# Designing a minibinder against ribosomal protein L15

How can a binder grip a surface where small nonpolar side chains sit among charged ones? This site on 50S ribosomal protein L15, from the Terrabacteria group, combines a helix bearing alanines, lysines and glutamate with neighboring loops. Covering its nonpolar surface risks stripping water from polar groups, which then need other partners.

Target sequence: MVNVADLAEKFPNGGTATVADIVAAGLVRKNQPVKVLGNGDLSVKLDVTANKFSKSAAEKIQAAGGSTTEA

Starting binder, 91 residues: NELRRFRRLLRRVVRITRRLRRLVGKVTDPDIHSDFRTLLLAVRNIRARIRAARAKGKPTKKDLEDIRNLIRVAQSFQKQIRKGLIALANA

In silico complex, binder last:
């Protein structure tokens, strides 16, 4: 599982975070499902692709100007 | 027209946000403060997207849906912050 705070730390300049990018950042192991949770702050525009998002996570990503896509 | 409607909705969101700012300033709960920071980001991004859509002249359906979704997100955080403030007052 990955929190929005973890995404903010690993992708401090925003951009795009695919499942592959999240794995490469060391947040989850290869071939494990990625679920994004809403703990912490995210203030950069990040277009995130993951298997699941909590409501809070999706809303925080959108509030920062980004997007969510379920893979 | 939808942009005029979104501008009216944003004014209402901003008014409620200012009221919530005063109440949030009286508490130290970190989750409430995090939600309020998120609300401010949403307001800033709604304003920016409306500005961009007006500059375009003919915004796409996606442009308008993105604005609509951000307004819903801002309203969701206003509701969440209000609920948190009520819970603190009742504790």
């Amino acid at each position: 599982m990955v929190n929005v705070a973890d995404l903010a730390e690993k992708f401090p300049n925003g951009g795009t975070a695919t499942v592959a990018d999240i794995v490469a950042a060391g947040l989850v192991r290869k071939n494990q499902p990625v679920k994004v949770l809403g703990n912490g702050d995210l203030s950069v525009k990040l277009d995130v692709t993951a298997n699941k998002f909590s409501k809070s996570a999706a809303e925080k990503i959108q509030a920062a100007g980004g997007s969510t896509t379920e893979a | 027209n939808e942009l005029r409607r979104f501008r009216r909705l944003l004014r209402r969101v901003v008014r409620i946000t200012r009221r919530l700012r005063r109440l949030v300033g009286k508490v130290t709960d970190p989750d409430i403060h995090s939600d309020f920071r998120t609300l401010l980001l949403a307001v800033r991004n709604i304003r920016a997207r409306i500005r961009a859509a007006r500059a375009k002249g003919k915004p796409t359906k996606k442009d308008l849906e993105d604005i609509r979704n951000l307004i819903r997100v801002a309203q969701s955080f206003q509701k969440q912050i209000r609920k948190g403030l009520i819970a603190l007052a009742n504790a």

All structures and outcomes here are computed, and none is measured. Each step makes substitutions in the parent, the best binder so far, and is compared with it.

## Step 1

What does S34->A/L41->S do in helix 2?

Prediction: Binding weakens greatly. In the parent, S34 hydrogen-bonds to target D41, and L41 rests against target S43 and A64. The pair removes a hydroxyl and a nonpolar anchor together, and the variant cannot be placed reliably on the target.

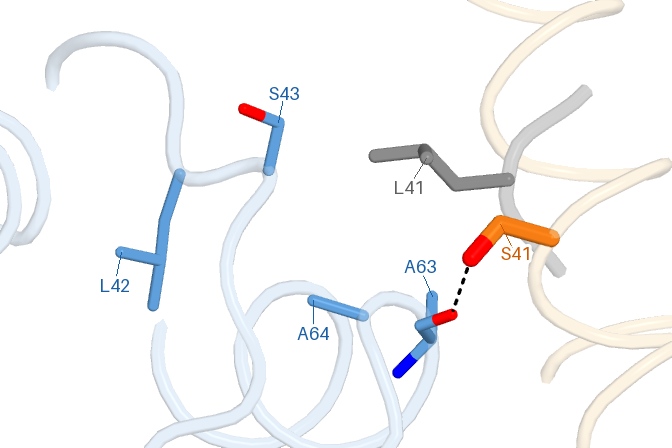
L41->S near target L42, S43, A63 and A64, with the old side chain gray, the new one orange and target residues blue. Throughout, dashed lines are the polar contacts of just the one model drawn; only those that persist from model to model count as bonds in the text.

## Step 2

How does L41->F fare?

Prediction: It weakens binding. Phenylalanine keeps leucine's contact with target S43 but loses A64, suggesting that a rigid ring fits this spot less well than a branched aliphatic chain.

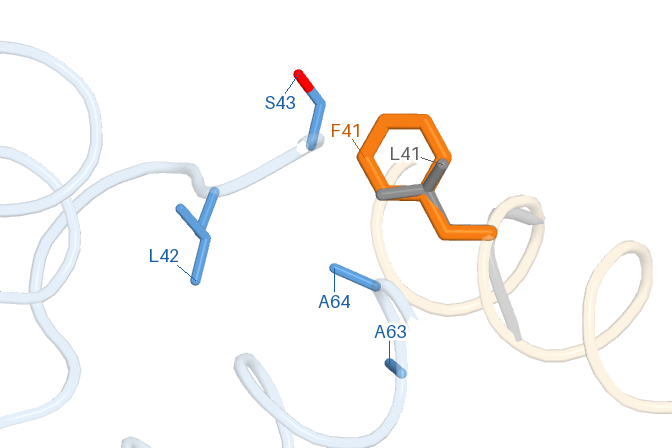
L41->F near target L42, S43, A63 and A64.

## Step 3

What follows from L41->I/S76->K?

Prediction: Weaker binding. I41 preserves leucine's contacts. On helix 3, K76 replaces serine's hydrogen bond to target E59 with a salt bridge, but approaches the positive target K55. Binder L70 gains contact with target A63, while binder V73 loses E59 and F77 loses K60. Repulsion and disturbed packing may outweigh the salt bridge.

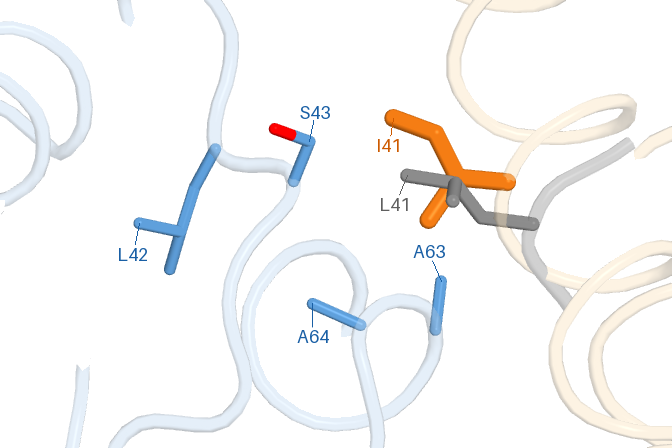
L41->I near target L42, S43, A63 and A64.

## Step 4

What happens with L70->M/S76->A in helix 3?

Prediction: Binding weakens sharply, and no dependable bound arrangement emerges. L70 only grazes target Q62 and A63 in the parent, whereas S76 hydrogen-bonds to target E59. Alanine cannot supply that bond, a plausible cost, though methionine may also contribute.

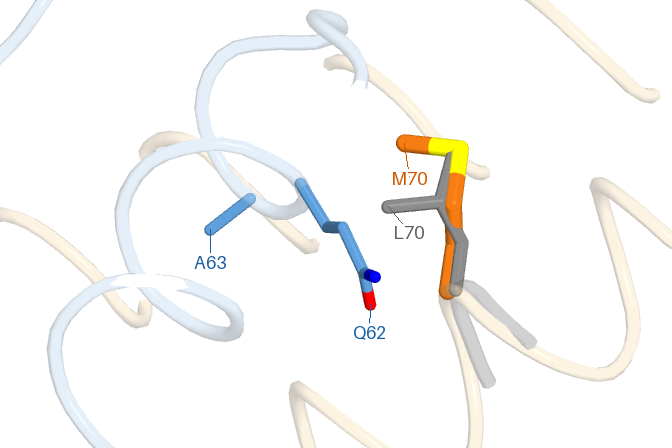
L70->M near target Q62 and A63.

## Step 5

What is the effect of S76->D?

Prediction: Binding is essentially unchanged, and the parent stays. Aspartate trades the hydrogen bond to target E59 for a salt bridge with target K55, while lying against the like-charged E59. Binder N69 also gains a hydrogen bond to target Q62. Gains and costs may cancel.

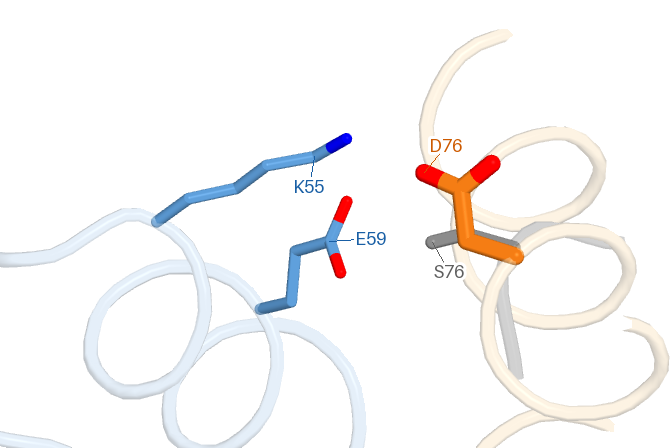
S76->D near target K55 and E59.

## Step 6

What comes of L41->I/A42->I?

Prediction: The pair weakens binding severely, leaving the binder's position uncertain. In the parent, A42 sits against target A63. Since I41 keeps its contacts in step 3, crowding by the bulkier I42 is the likelier explanation.

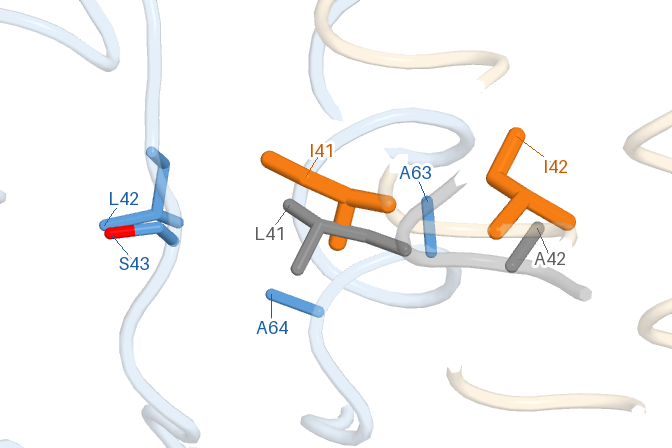
L41->I/A42->I near target L42, S43, A63 and A64.

## Step 7

How does L41->V/S76->K compare?

Prediction: It weakens binding. Valine still reaches target S43 and A64, and binder S34 gains a hydrogen bond to target K60. Otherwise step 3 repeats: K76 pairs with E59 close to K55, L70 gains contact, and V73 and F77 lose some. The shared pattern points toward the lysine.

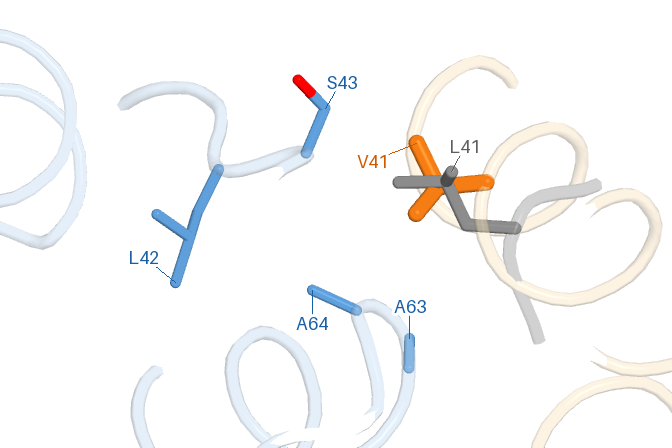
L41->V near target L42, S43, A63 and A64.

## Step 8

What does V73->A do in helix 3?

Prediction: A large weakening of binding, with no trustworthy placement on the target. Valine lies against target E59 and A63. Removing its two methyl groups probably leaves a gap in the middle of the interface.

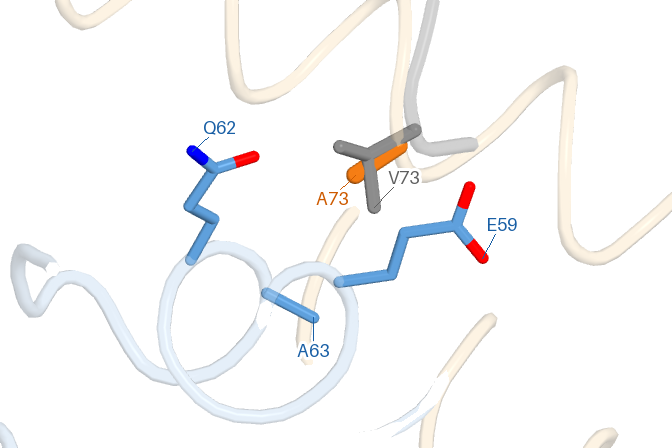
V73->A near target E59, Q62 and A63.

## Step 9

What results from D35->S/R37->P in helix 2?

Prediction: Binding weakens greatly. R37's salt bridge with target D41 disappears, as does D35's faint contact with target K60. Binder T38 and F77 also lose K60. Proline lacks a backbone amide hydrogen and may distort the helix, compounding the lost charge pair.

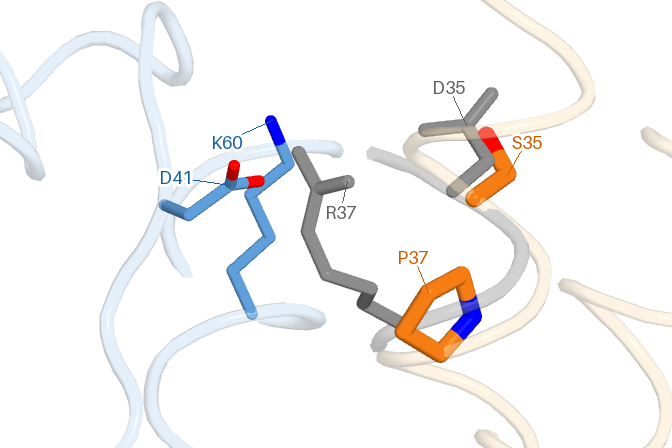
D35->S/R37->P near target D41 and K60.

## Step 10

What happens with G25->P/L41->I?

Prediction: Binding strengthens, and this becomes the parent. I41 retains target S43 and A64. Binder S34 adds hydrogen bonds to target K60 and the G40 backbone, and binder L70 settles against target A63. Position 25, in helix 1, makes no lasting target contact with either residue. Proline might act through the fold, but neither substitution is tested alone.

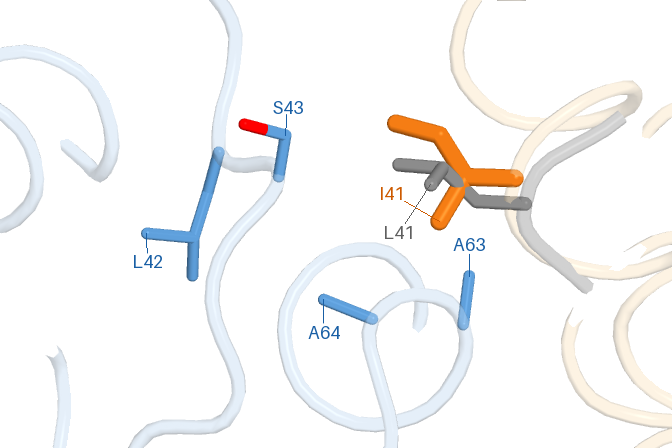
L41->I near target L42, S43, A63 and A64.

## Step 11

How does Q80->K fare in helix 3?

Prediction: It strengthens binding and is carried forward. Glutamine has no persistent partner on the target, whereas lysine forms a salt bridge with target E59. A helical turn beyond position 76, it apparently reaches that carboxylate without crowding target K55.

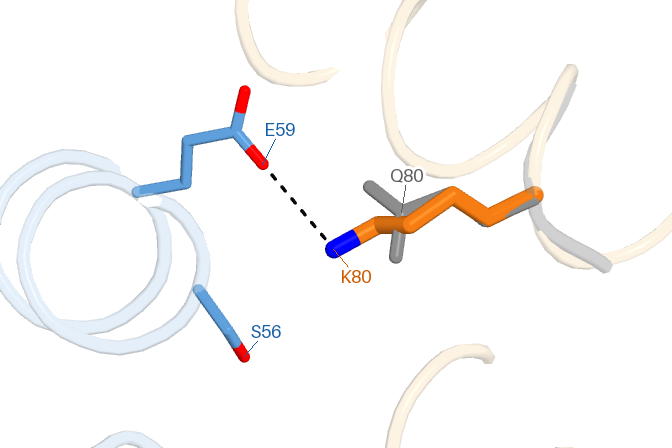
Q80->K near target S56 and E59.

## Step 12

What follows from A42->Q/L70->G?

Prediction: Much weaker binding, despite new polar contacts. Q42 keeps target A63 and hydrogen-bonds to Q62, while binder D35 pairs with target K60 and binder K80 bonds to target S56. However, G70 gives up A63, binder I41 loses A64, and binder N45 and R49 lose hydrogen bonds to the target backbone at A64 and G65. Close fit seems to matter more than the added bonds.

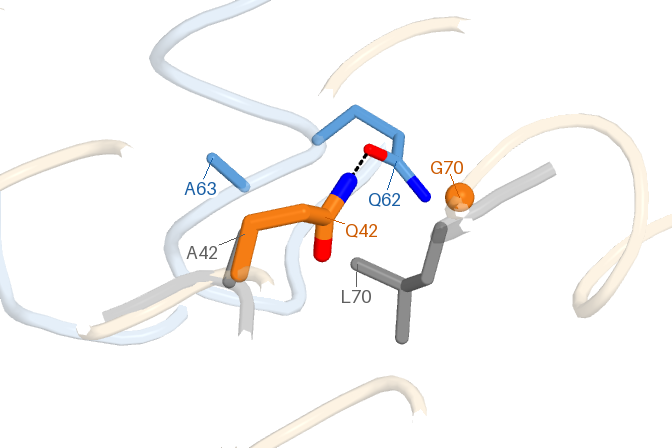
A42->Q/L70->G near target Q62 and A63.

## Step 13

What is the effect of K79->R in helix 3?

Prediction: Binding stays about the same, so K79 remains. The positive charge is conserved, and neither side chain engages the target consistently.

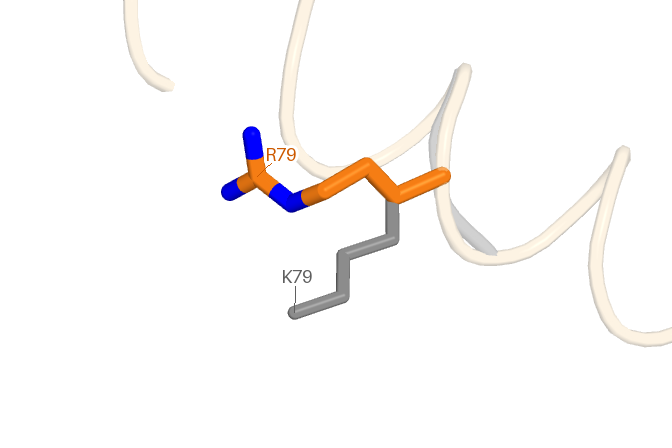
K79->R, with no target residue near enough to draw.

## Step 14

What does R37->N/R49->K do in helix 2?

Prediction: It weakens binding considerably. The short, neutral N37 merely brushes target D41, giving up the salt bridge. K49 keeps arginine's charge but not its hydrogen bond to the target G65 backbone. Either loss could contribute.

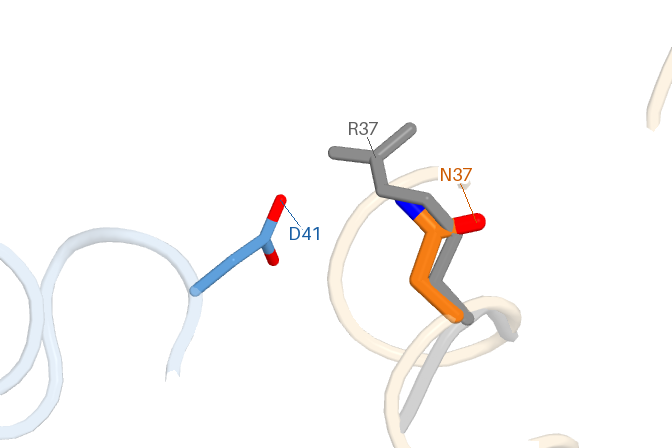
R37->N near target D41.

## Step 15

What comes of A42->L/R49->K?

Prediction: Binding weakens sharply. K49 again lacks the bond to target G65. L42 still meets target A63, but binder I41 and N45 lose A64, and binder L70 loses A63. The resemblance to step 12 suggests that a larger residue 42 wedges the surfaces apart.

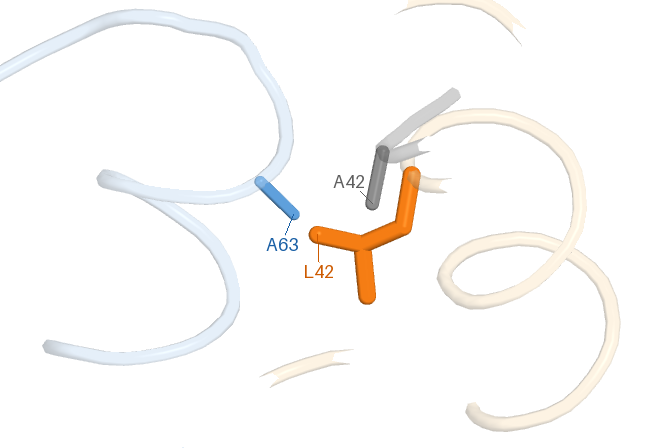
A42->L near target A63.

## Step 16

How does T38->S/E65->D compare?

Prediction: The pair strengthens binding and becomes the parent. On helix 2, T38 rests against target K60, whereas S38 only skims K60 and A63. Binder position 65, on helix 3, holds no lasting target contact before or after. Binder N69 gains a hydrogen bond to target Q62, but the contacts do not reveal which substitution helps.

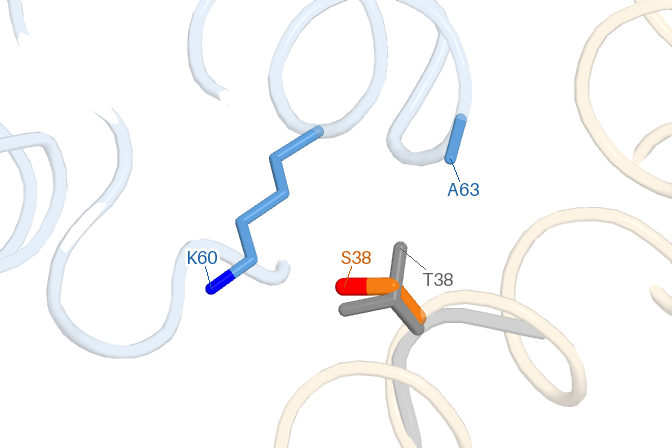
T38->S near target K60 and A63.

## Step 17

What happens with R49->S?

Prediction: Little change in binding, and R49 is kept. In this parent, arginine already makes only glancing contact with target G65, so serine probably gives up little by falling out of reach.

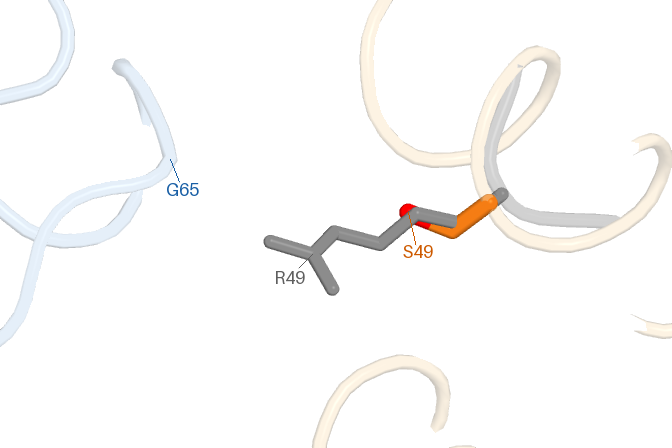
R49->S near target G65.

## Step 18

What results from A42->E?

Prediction: Binding weakens greatly, and the variant has no reliable position on the target. Glutamate brings bulk and charge to where alanine meets target A63. Crowding would fit all the larger residues tried here, and burying a carboxylate may add to the cost.

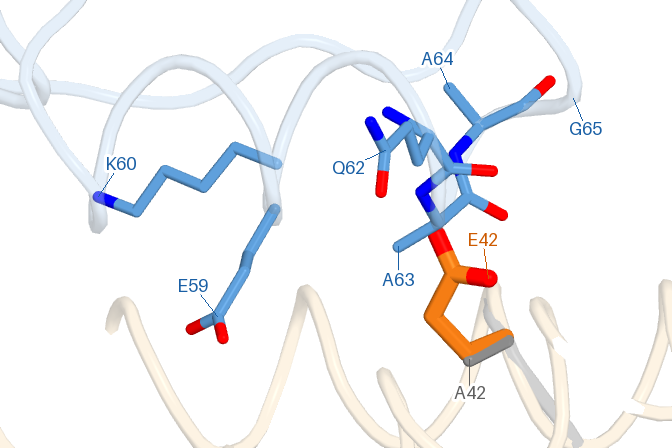
A42->E laid onto the parent's pose, near target E59, K60, Q62, A63, A64 and G65.

## What this target wants

The best design comes from step 16 and carries G25->P/T38->S/L41->I/E65->D/Q80->K. It is predicted to bind much more strongly than the start, with a confidently modelled interface.

Final sequence: NELRRFRRLLRRVVRITRRLRRLVPKVTDPDIHSDFRSLLIAVRNIRARIRAARAKGKPTKKDLDDIRNLIRVAQSFQKKIRKGLIALANA

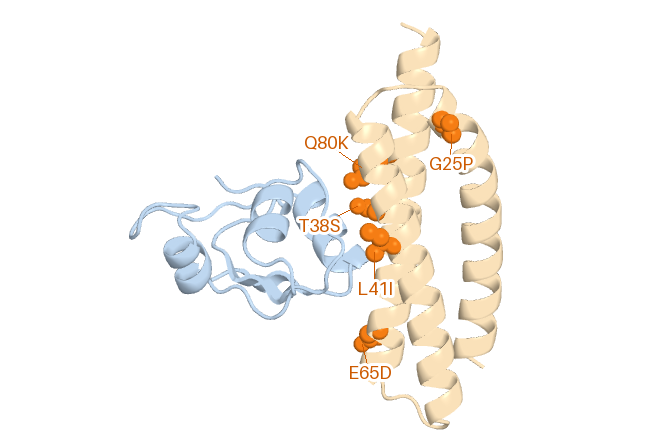
The final complex, with the target pale blue, the binder pale orange and side chains that differ from the start as orange spheres.

The predictions favor a snug nonpolar center. Binder A42, L70 and V73 surround target A63, I41 covers target S43 and A64, and F77 lies against target E59 and K60. Keep position 42 small, position 73 as full as valine, and position 41 branched and aliphatic.

Around this center, they favor well-placed polar partners. Binder R37 pairs with target D41, and S34 hydrogen-bonds to D41, K60 and the G40 backbone. Binder N45 bonds to the target A63 backbone, and N69 to target Q62. Target E59 takes salt bridges from binder R72 and K80 and a hydrogen bond from S76, where aspartate is also tolerated. Positions 49 and 79 appear more forgiving.

The computed results argue against bulk at 42, an aromatic ring at 41, lysine at 76 beside target K55, and giving up the arginine at 37. New polar contacts appear to help most when the close packing survives.